Biochemist: What surface does the nanobody cover on our target, an archaeal UPF0033 domain-containing protein?

The target sequence is: MGEGVHRRLNLLGFLCPIPVHETRRVLEGVEEGEIIEVICDDPETLHDIPALCDRLNVELRGVEEQSGEYRFLIANVKLEM

The starting nanobody is: EVQLVESGGGLVQPGGSLRLSCAASGFTFSWWAMSWVRQAPGKGLEWIGRIAIMGRTRYNPSLESLVTISRDNSKNTLYLQMNSLRAEDTATYYCARESFSHGSYEPLDSLGVWGQGTTVTVSS

Predicted starting complex, target first:
């Protein structure tokens, strides 16, 4: 069974490039199948986090926005091109 | 209201090809990974594959050579191209969106929004 481990990375209050750097560091340290949720309020992350996921070939499952906070659901599951 | 509406199903002969569409509304389509799932009569759900927001895909290994998933974010539309269809491909085909409430490695368990399905019948 491949149930993922949920980890939450709170990056509220940090500006570019810190959110993408910290997200990359965490993703490089997680195991296959692990799931992380990243929470940011810098609008540049709407570009930076999807681009990071594409570069690392990991699955960005969705983005939500509420009251200026952005939530990214990322699964460490490799994608095909 | 979040909606997914599949279309393009119908009767097709063995060996034929078919492209299914899924029209999305009520959410920011370009912010979500999307999946196709099918269910043959009397059988369980079978996950077909997923396409990420940047366009990369992952497929059920048993179907990988038969299907291609694509998306057009400017039209809020997800596609499933099927080739060399066989009688066992007869099924109701669903599109589905990921959900934050289901953080699971298992492909079916991560899906939280479903369309009503479109029926494909492969028969002479």
């Amino acid at each position: 069974m491949g149930e993922g481990v949920h980890r939450r990375l709170n990056l509220l209050g940090f500006l570019c490039p810190i959110p993408v750097h910290e997200t990359r560091r965490v993703l490089e340290g997680v195991e296959e199948g692990e799931i992380i949720e990243v929470i940011c309020d810098d609008p540049e992350t709407l570009h930076d986090i999807p681009a990071l996921c594409d570069r690392l070939n990991v699955e960005l499952r969705g983005v939500e926005e509420q009251s200026g906070e952005y939530r990214f659901l990322i699964a460490n599951v490799k994608l095909e091109m | 209201e979040v909606q997914l509406v599949e279309s393009g199903g119908g009767l097709v002969q063995p060996g034929g090809s078919l492209r299914l569409s899924c029209a999305a509304s009520g959410f920011t389509f370009s912010w979500w990974a999307m999946s196709w799932v099918r269910q043959a009569p009397g059988k369980g759900l079978e996950w077909i594959g997923r396409i990420a927001i940047m366009g990369r895909t992952r497929y059920n290994p048993s179907l990988e050579s038969l299907v291609t998933i694509s998306r057009d974010n400017s039209k809020n539309t997800l596609y499933l191209q099927m080739n060399s269809l066989r009688a066992e491909d007869t099924a109701t085909y669903y599109c589905a969106r990921e959900s934050f409430s289901h953080g699971s490695y298992e492909p079916l368990d991560s899906l939280g929004v479903w369309g009503q399905g479109t029926t494909v019948t492969v028969s002479s």

Structural biologist: It covers a patch of strands, with neighbouring helix residues and both chain ends. All structures and binding outcomes here are computed predictions, not measurements. Numbering runs sequentially along each chain. Mutations are always in the binder, and each design is compared with its parent, the best so far.

Biochemist: Does Y105S, in CDR3, enhance affinity, reduce it or leave it alone?

Structural biologist: It is predicted to enhance it, and becomes the parent. The starting nanobody has no reliable placement, whereas this design settles with Ser105 grazing the target's Gly33 and Val77. Serine contributes so little that removing tyrosine's bulk may be what matters.

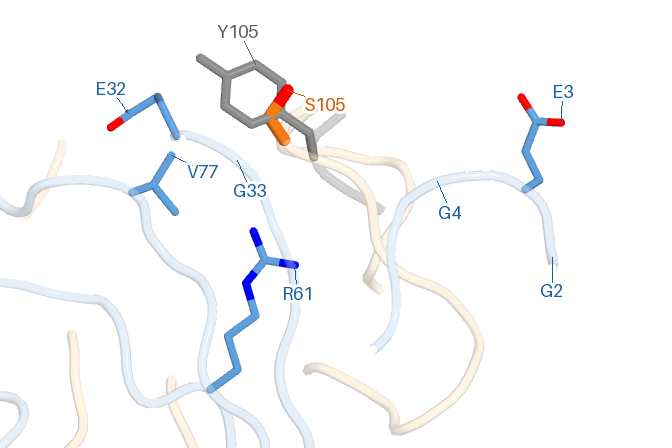
Y105S is shown near target Gly33 and Val77, with the old side chain gray, the new one orange and target residues blue. Throughout, dashed lines are the polar contacts of just the one model drawn; the discussion ignores those that don't recur across predictions.

Biochemist: How should H102K compare with the parent?

Structural biologist: Predicted binding is comparable, so the parent stays. Neither residue holds a steady target contact from this CDR3 position. Nearby, binder Phe100 trades target Glu37 for Gly62 and Val63, without evident benefit.

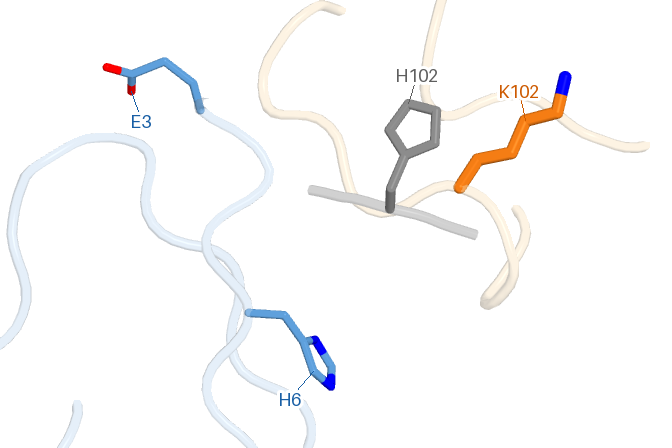
H102K is shown with target Glu3 and His6.

Biochemist: True or false: F100Y and the parent bind about equally?

Structural biologist: False; it is predicted to bind worse. Phe100, in CDR3, lies against target Glu37, Glu64, Arg71, Phe72 and Leu73, while the tyrosine design cannot be placed confidently. The added hydroxyl may be crowded or poorly solvated there, so phenylalanine stays.

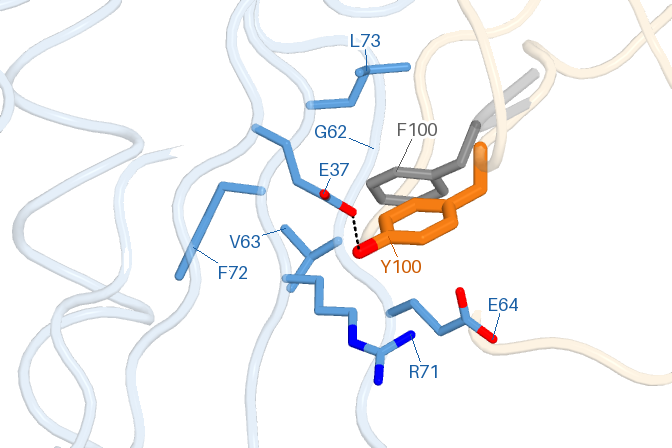
F100Y is shown among target Glu37, Arg71, Phe72 and Leu73.

Biochemist: How does binding shift, if at all, with W31T/W32H in CDR1?

Structural biologist: Sharply downward, in the prediction. The parent's Trp31 rests on target Leu46, Val63, Glu64 and Glu65, and its Trp32 on Gly62 and Glu64. Both hydrogen-bond to the target's Val63 backbone. The smaller replacements leave no dependable complex, plausibly through lost aromatic surface, though neither can be blamed individually.

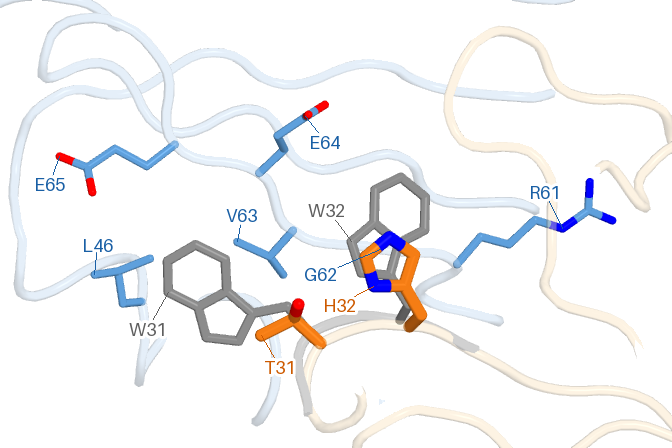
W31T/W32H is shown with target Leu46, Val63 and Glu64.

Biochemist: How would you categorise S99G/S104E in CDR3?

Structural biologist: As strongly reducing predicted affinity. Binder Ser99 only brushes target Leu73, while the Ser104 backbone hydrogen-bonds to target Arg61. With both mutated, the placement becomes uncertain. Glycine might loosen the loop, or glutamate might fit poorly.

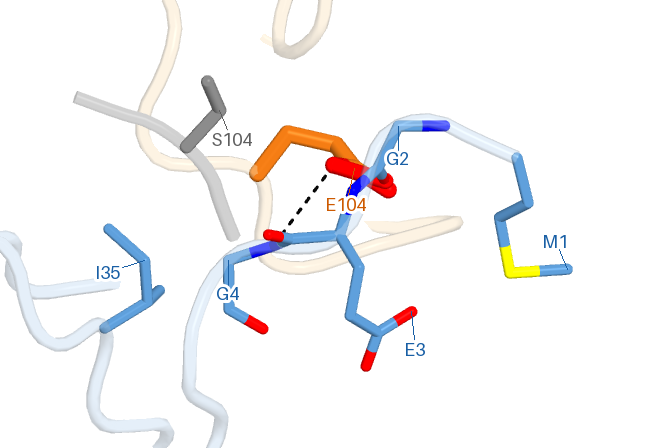
S104E is shown near target Glu3, Gly4 and Ile35.

Biochemist: What is the expected outcome of R58H/S104I?

Structural biologist: Binding is expected to be greatly impaired. The parent's Arg58, in CDR2, skims target Lys78 and Glu80, and Ser104 supplies that backbone bond. No convincing arrangement remains. A branched isoleucine could distort CDR3, but losing arginine's reach could also contribute.

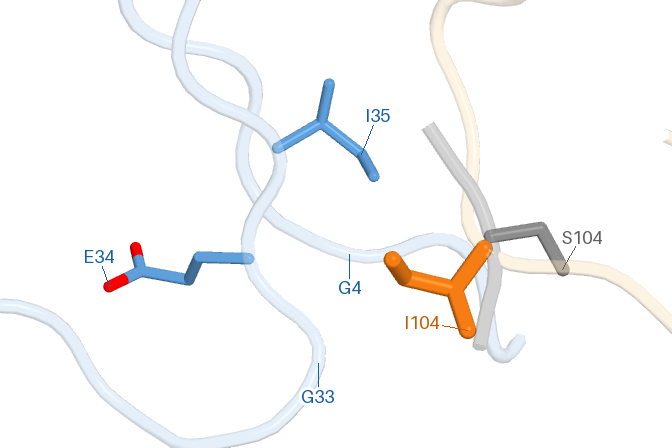
S104I is shown near target Gly33, Glu34 and Ile35.

Biochemist: Suppose I claim that S104N alone binds about as well as the parent.

Structural biologist: False; modelled binding is worse, with no trustworthy pose. Although the bond to target Arg61 uses the binder's backbone, the side chain evidently matters. Asparagine, glutamate and isoleucine are all larger than serine, suggesting limited room or a sensitive loop shape. Ser104 stays.

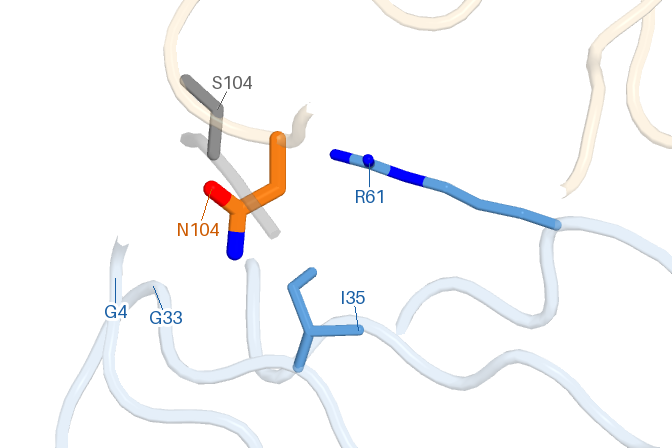
S104N is shown with target Ile35 and Arg61.

Biochemist: Does E106K move binding either way?

Structural biologist: Predicted binding doesn't shift appreciably, and the parent is retained. Neither glutamate nor lysine engages the target steadily from this CDR3 position, which may explain why charge reversal is tolerated. Binder Trp31 loses its contact with target Glu64 at no apparent cost.

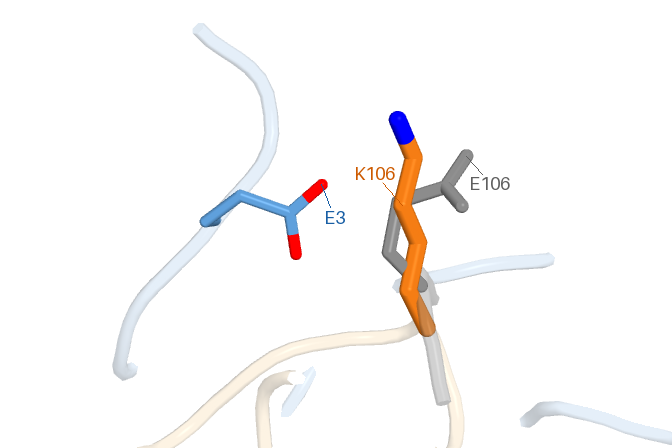
E106K is shown with target Glu3.

Biochemist: Is F100H enhancing, reducing or neutral?

Structural biologist: Strongly affinity-reducing, by prediction. Phenylalanine's fit against the target strands around Phe72 and Leu73 gives way to an unresolved interface. Histidine and tyrosine are both more polar, so I infer that this site prefers a nonpolar ring.

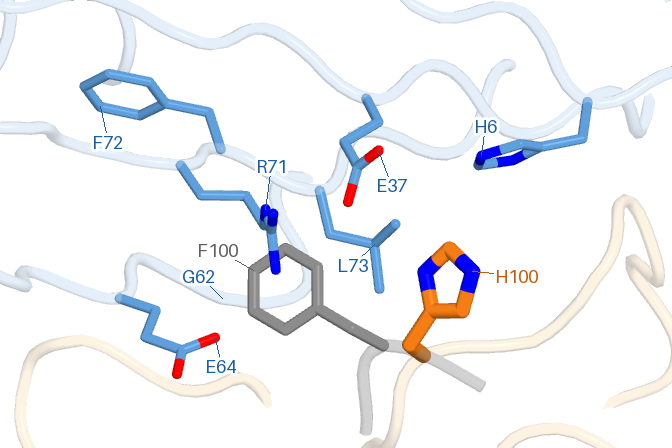
F100H is shown among target Glu37, Phe72 and Leu73.

Biochemist: Where should E98N/G103S stand relative to the parent?

Structural biologist: Predicted binding is greatly improved, making this the new parent. In CDR3, Asn98 still lies against target Arg61, although Glu98's salt bridge is gone. Gly103 lightly touches target Glu3 and Ile35; Ser103 extends that to Gly4 and His6. Binder Trp32 gains packing on target Val63, while binder Arg56 loses a hydrogen bond to target Asn57. These modest changes don't explain so large a gain, and neither mutation is isolated.

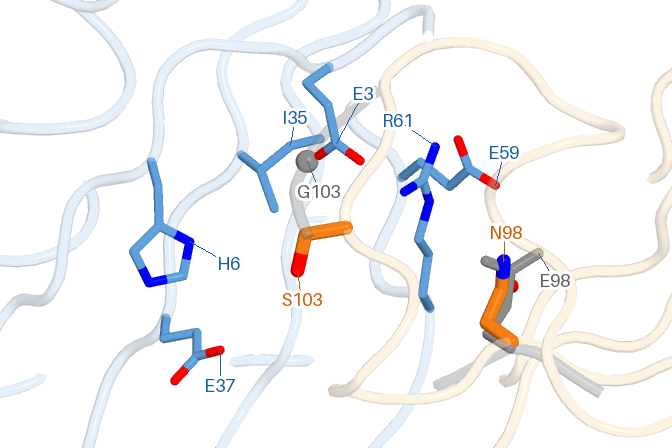
E98N/G103S is shown with target Glu3, His6, Ile35 and Arg61.

Biochemist: True or false: A33E/E106N leaves binding about the same?

Structural biologist: False; computed binding is far worse, and the design is dropped. Ala33, in CDR1, packs against target Arg61 and pairs with its backbone, whereas Glu106 has no stable target partner. The mutant has no reliable placement, leaving the cause unclear.

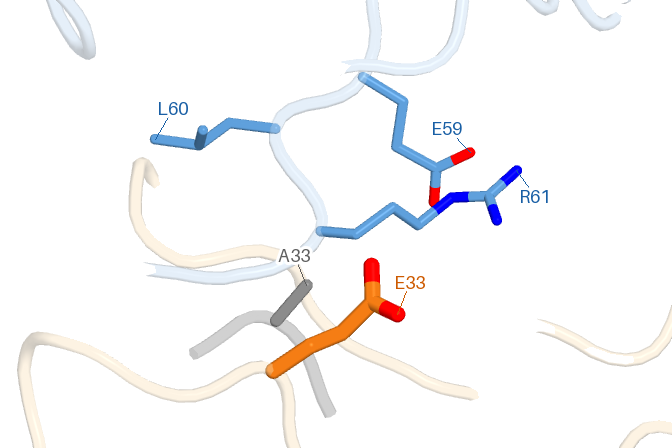
A33E is shown beside target Glu59, Leu60 and Arg61.

Biochemist: Can you tell me how binding shifts with A33E/R56K?

Structural biologist: Upward, the prediction says, and both mutations carry forward. Glu33 keeps alanine's contacts with target Arg61 and adds packing against Glu59, despite their like charges. In CDR2, Lys56 preserves arginine's salt bridge to target Asp54, adding packing there and hydrogen bonds to that residue's backbone and to target Asn57. Those gains may offset the repulsion. Since Glu33 appears in both a losing and a winning pair, its own contribution is uncertain.

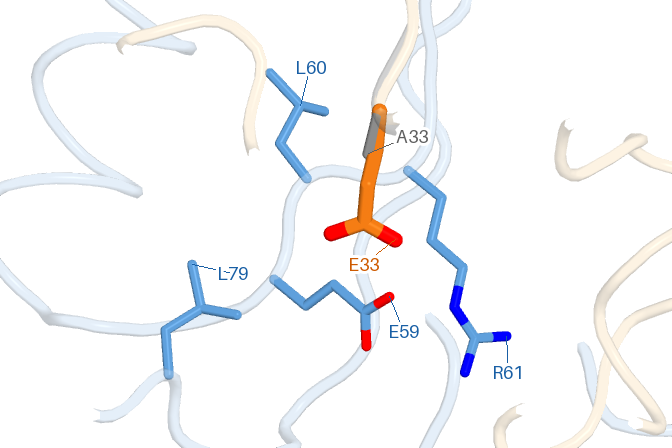
A33E is shown with target Glu59, Arg61 and Leu79.

Biochemist: Which category does W31V fall into?

Structural biologist: It greatly reduces predicted affinity. Trp31 spans target Leu46, Val63 and Glu65 and pairs with the Val63 backbone; with valine, no clear binding mode emerges. Hydrophobicity alone seems insufficient, as valine, like threonine, lacks the indole's reach. Tryptophan stays.

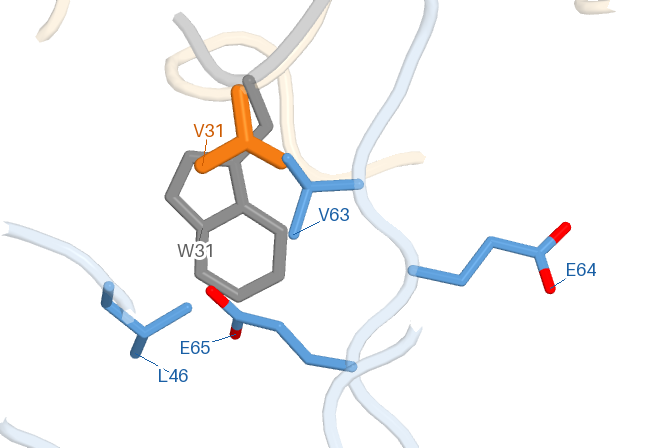
W31V is shown with target Leu46, Val63 and Glu65.

Biochemist: What should I expect from A52G in CDR2?

Structural biologist: Severely impaired binding in the model, so alanine is kept. Ala52 merely grazes target Leu79, yet the glycine design has no credible pose. That contact hardly explains the loss; perhaps glycine makes the loop too flexible.

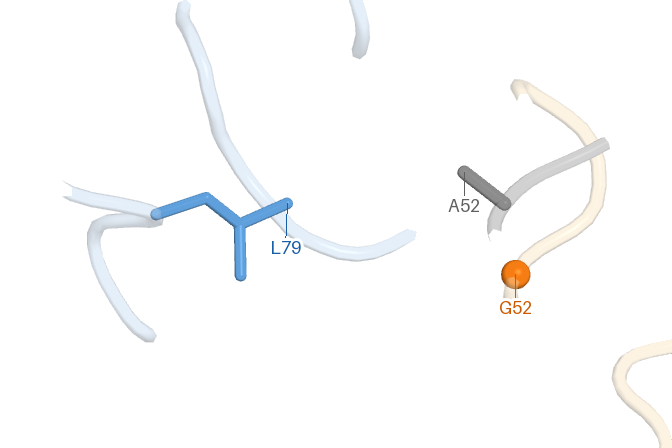
A52G is shown near target Leu79.

Biochemist: Is it true that S103V and the parent bind about equally?

Structural biologist: No, it is predicted to bind better, and becomes the parent. Where Ser103 rests only on target Gly4, Val103 packs against Gly4, Val5, Ile35 and Leu73 and forms a backbone hydrogen bond with Gly4. Its branched, nonpolar side chain probably suits this hydrophobic patch. The gain comes despite binder Ser105 leaving target Gly33 and the binder's framework Glu64 approaching the like-charged target Glu80.

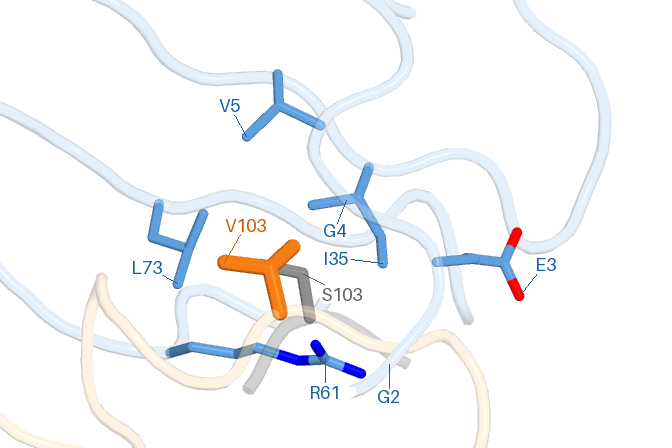
S103V is shown among target Gly4, Val5, Ile35 and Leu73.

Biochemist: Which way, if any, does M54I/S101N move binding?

Structural biologist: Downward in the prediction, so the parent stands. Ile54 in CDR2 contacts target Asp54 as methionine does, and position 101 in CDR3 has no lasting contact either way. Binder Val103 gains target His6, but Lys56 loses its bond to the target's Asp54 backbone and its packing on Leu79, and binder Arg58 loses its bond to the target's Lys78 backbone. CDR2 may sit less snugly, though either mutation could be responsible.

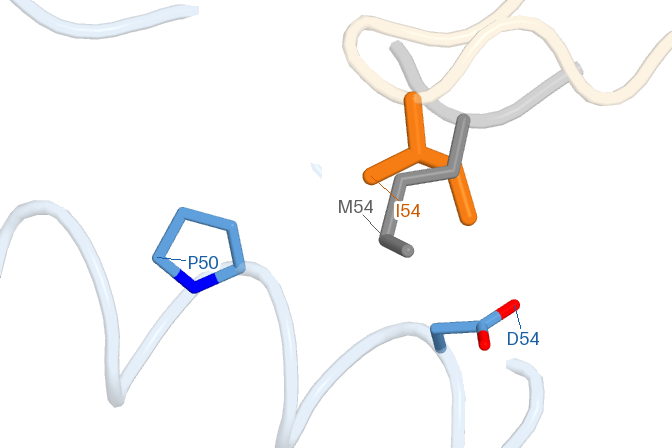
M54I is shown with target Pro50 and Asp54.

Biochemist: How would you classify R58Q/V103D?

Structural biologist: As strongly reducing computed affinity, with no dependable complex. The parent's Arg58 bonds to the target's Lys78 backbone, and its Val103 covers the patch around target Ile35. Burying aspartate's charge there would probably be costly, but the glutamine's effect cannot be separated.

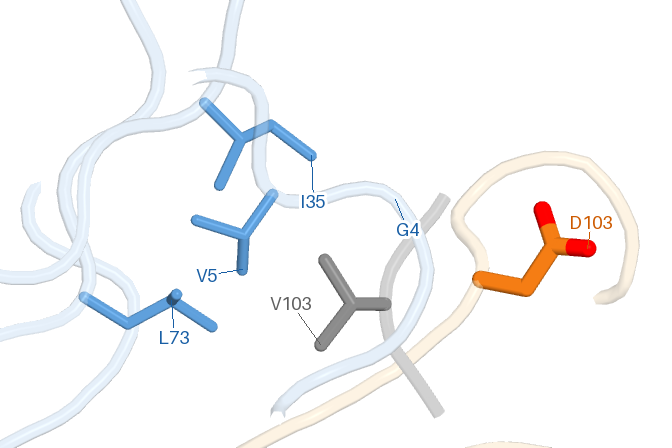
V103D is shown among target Gly4, Val5, Ile35 and Leu73.

Biochemist: Which design is best overall?

Structural biologist: A33E/R56K/E98N/G103V/Y105S, which has a confidently modelled interface and is predicted to bind far better than the start.

Its sequence is: EVQLVESGGGLVQPGGSLRLSCAASGFTFSWWEMSWVRQAPGKGLEWIGRIAIMGKTRYNPSLESLVTISRDNSKNTLYLQMNSLRAEDTATYYCARNSFSHVSSEPLDSLGVWGQGTTVTVSS

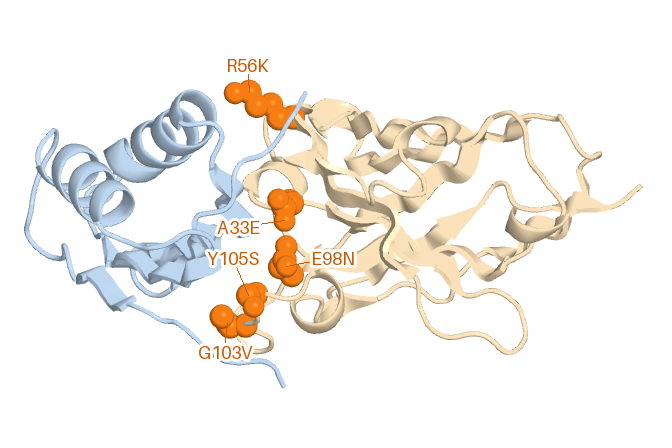
The final complex has the target in pale blue and the binder in pale orange, with side chains that differ from the start as orange spheres.

Biochemist: So what does this target want from a binder?

Structural biologist: The predictions favor large aromatics over its strands: Trp31 and Trp32 around target Val63, and a nonpolar Phe100 against target Phe72 and Leu73. They favor a compact hydrophobic residue at binder position 103, and small serines at 104 and 105. Binder positions 31, 33, 57 and 103 pair backbones with target Val63, Arg61, Glu80 and Gly4, respectively. Positive side chains complement the acidic edge, with binder Arg50 meeting target Glu59 and Lys56 meeting Asp54.

They argue against shrinking Trp31, polar rings at 100, glycine at 52, larger residues at 104 and, less certainly, negative charge at 103. Lysine at 102 or 106, where nothing steadily touches the target, brings no predicted benefit.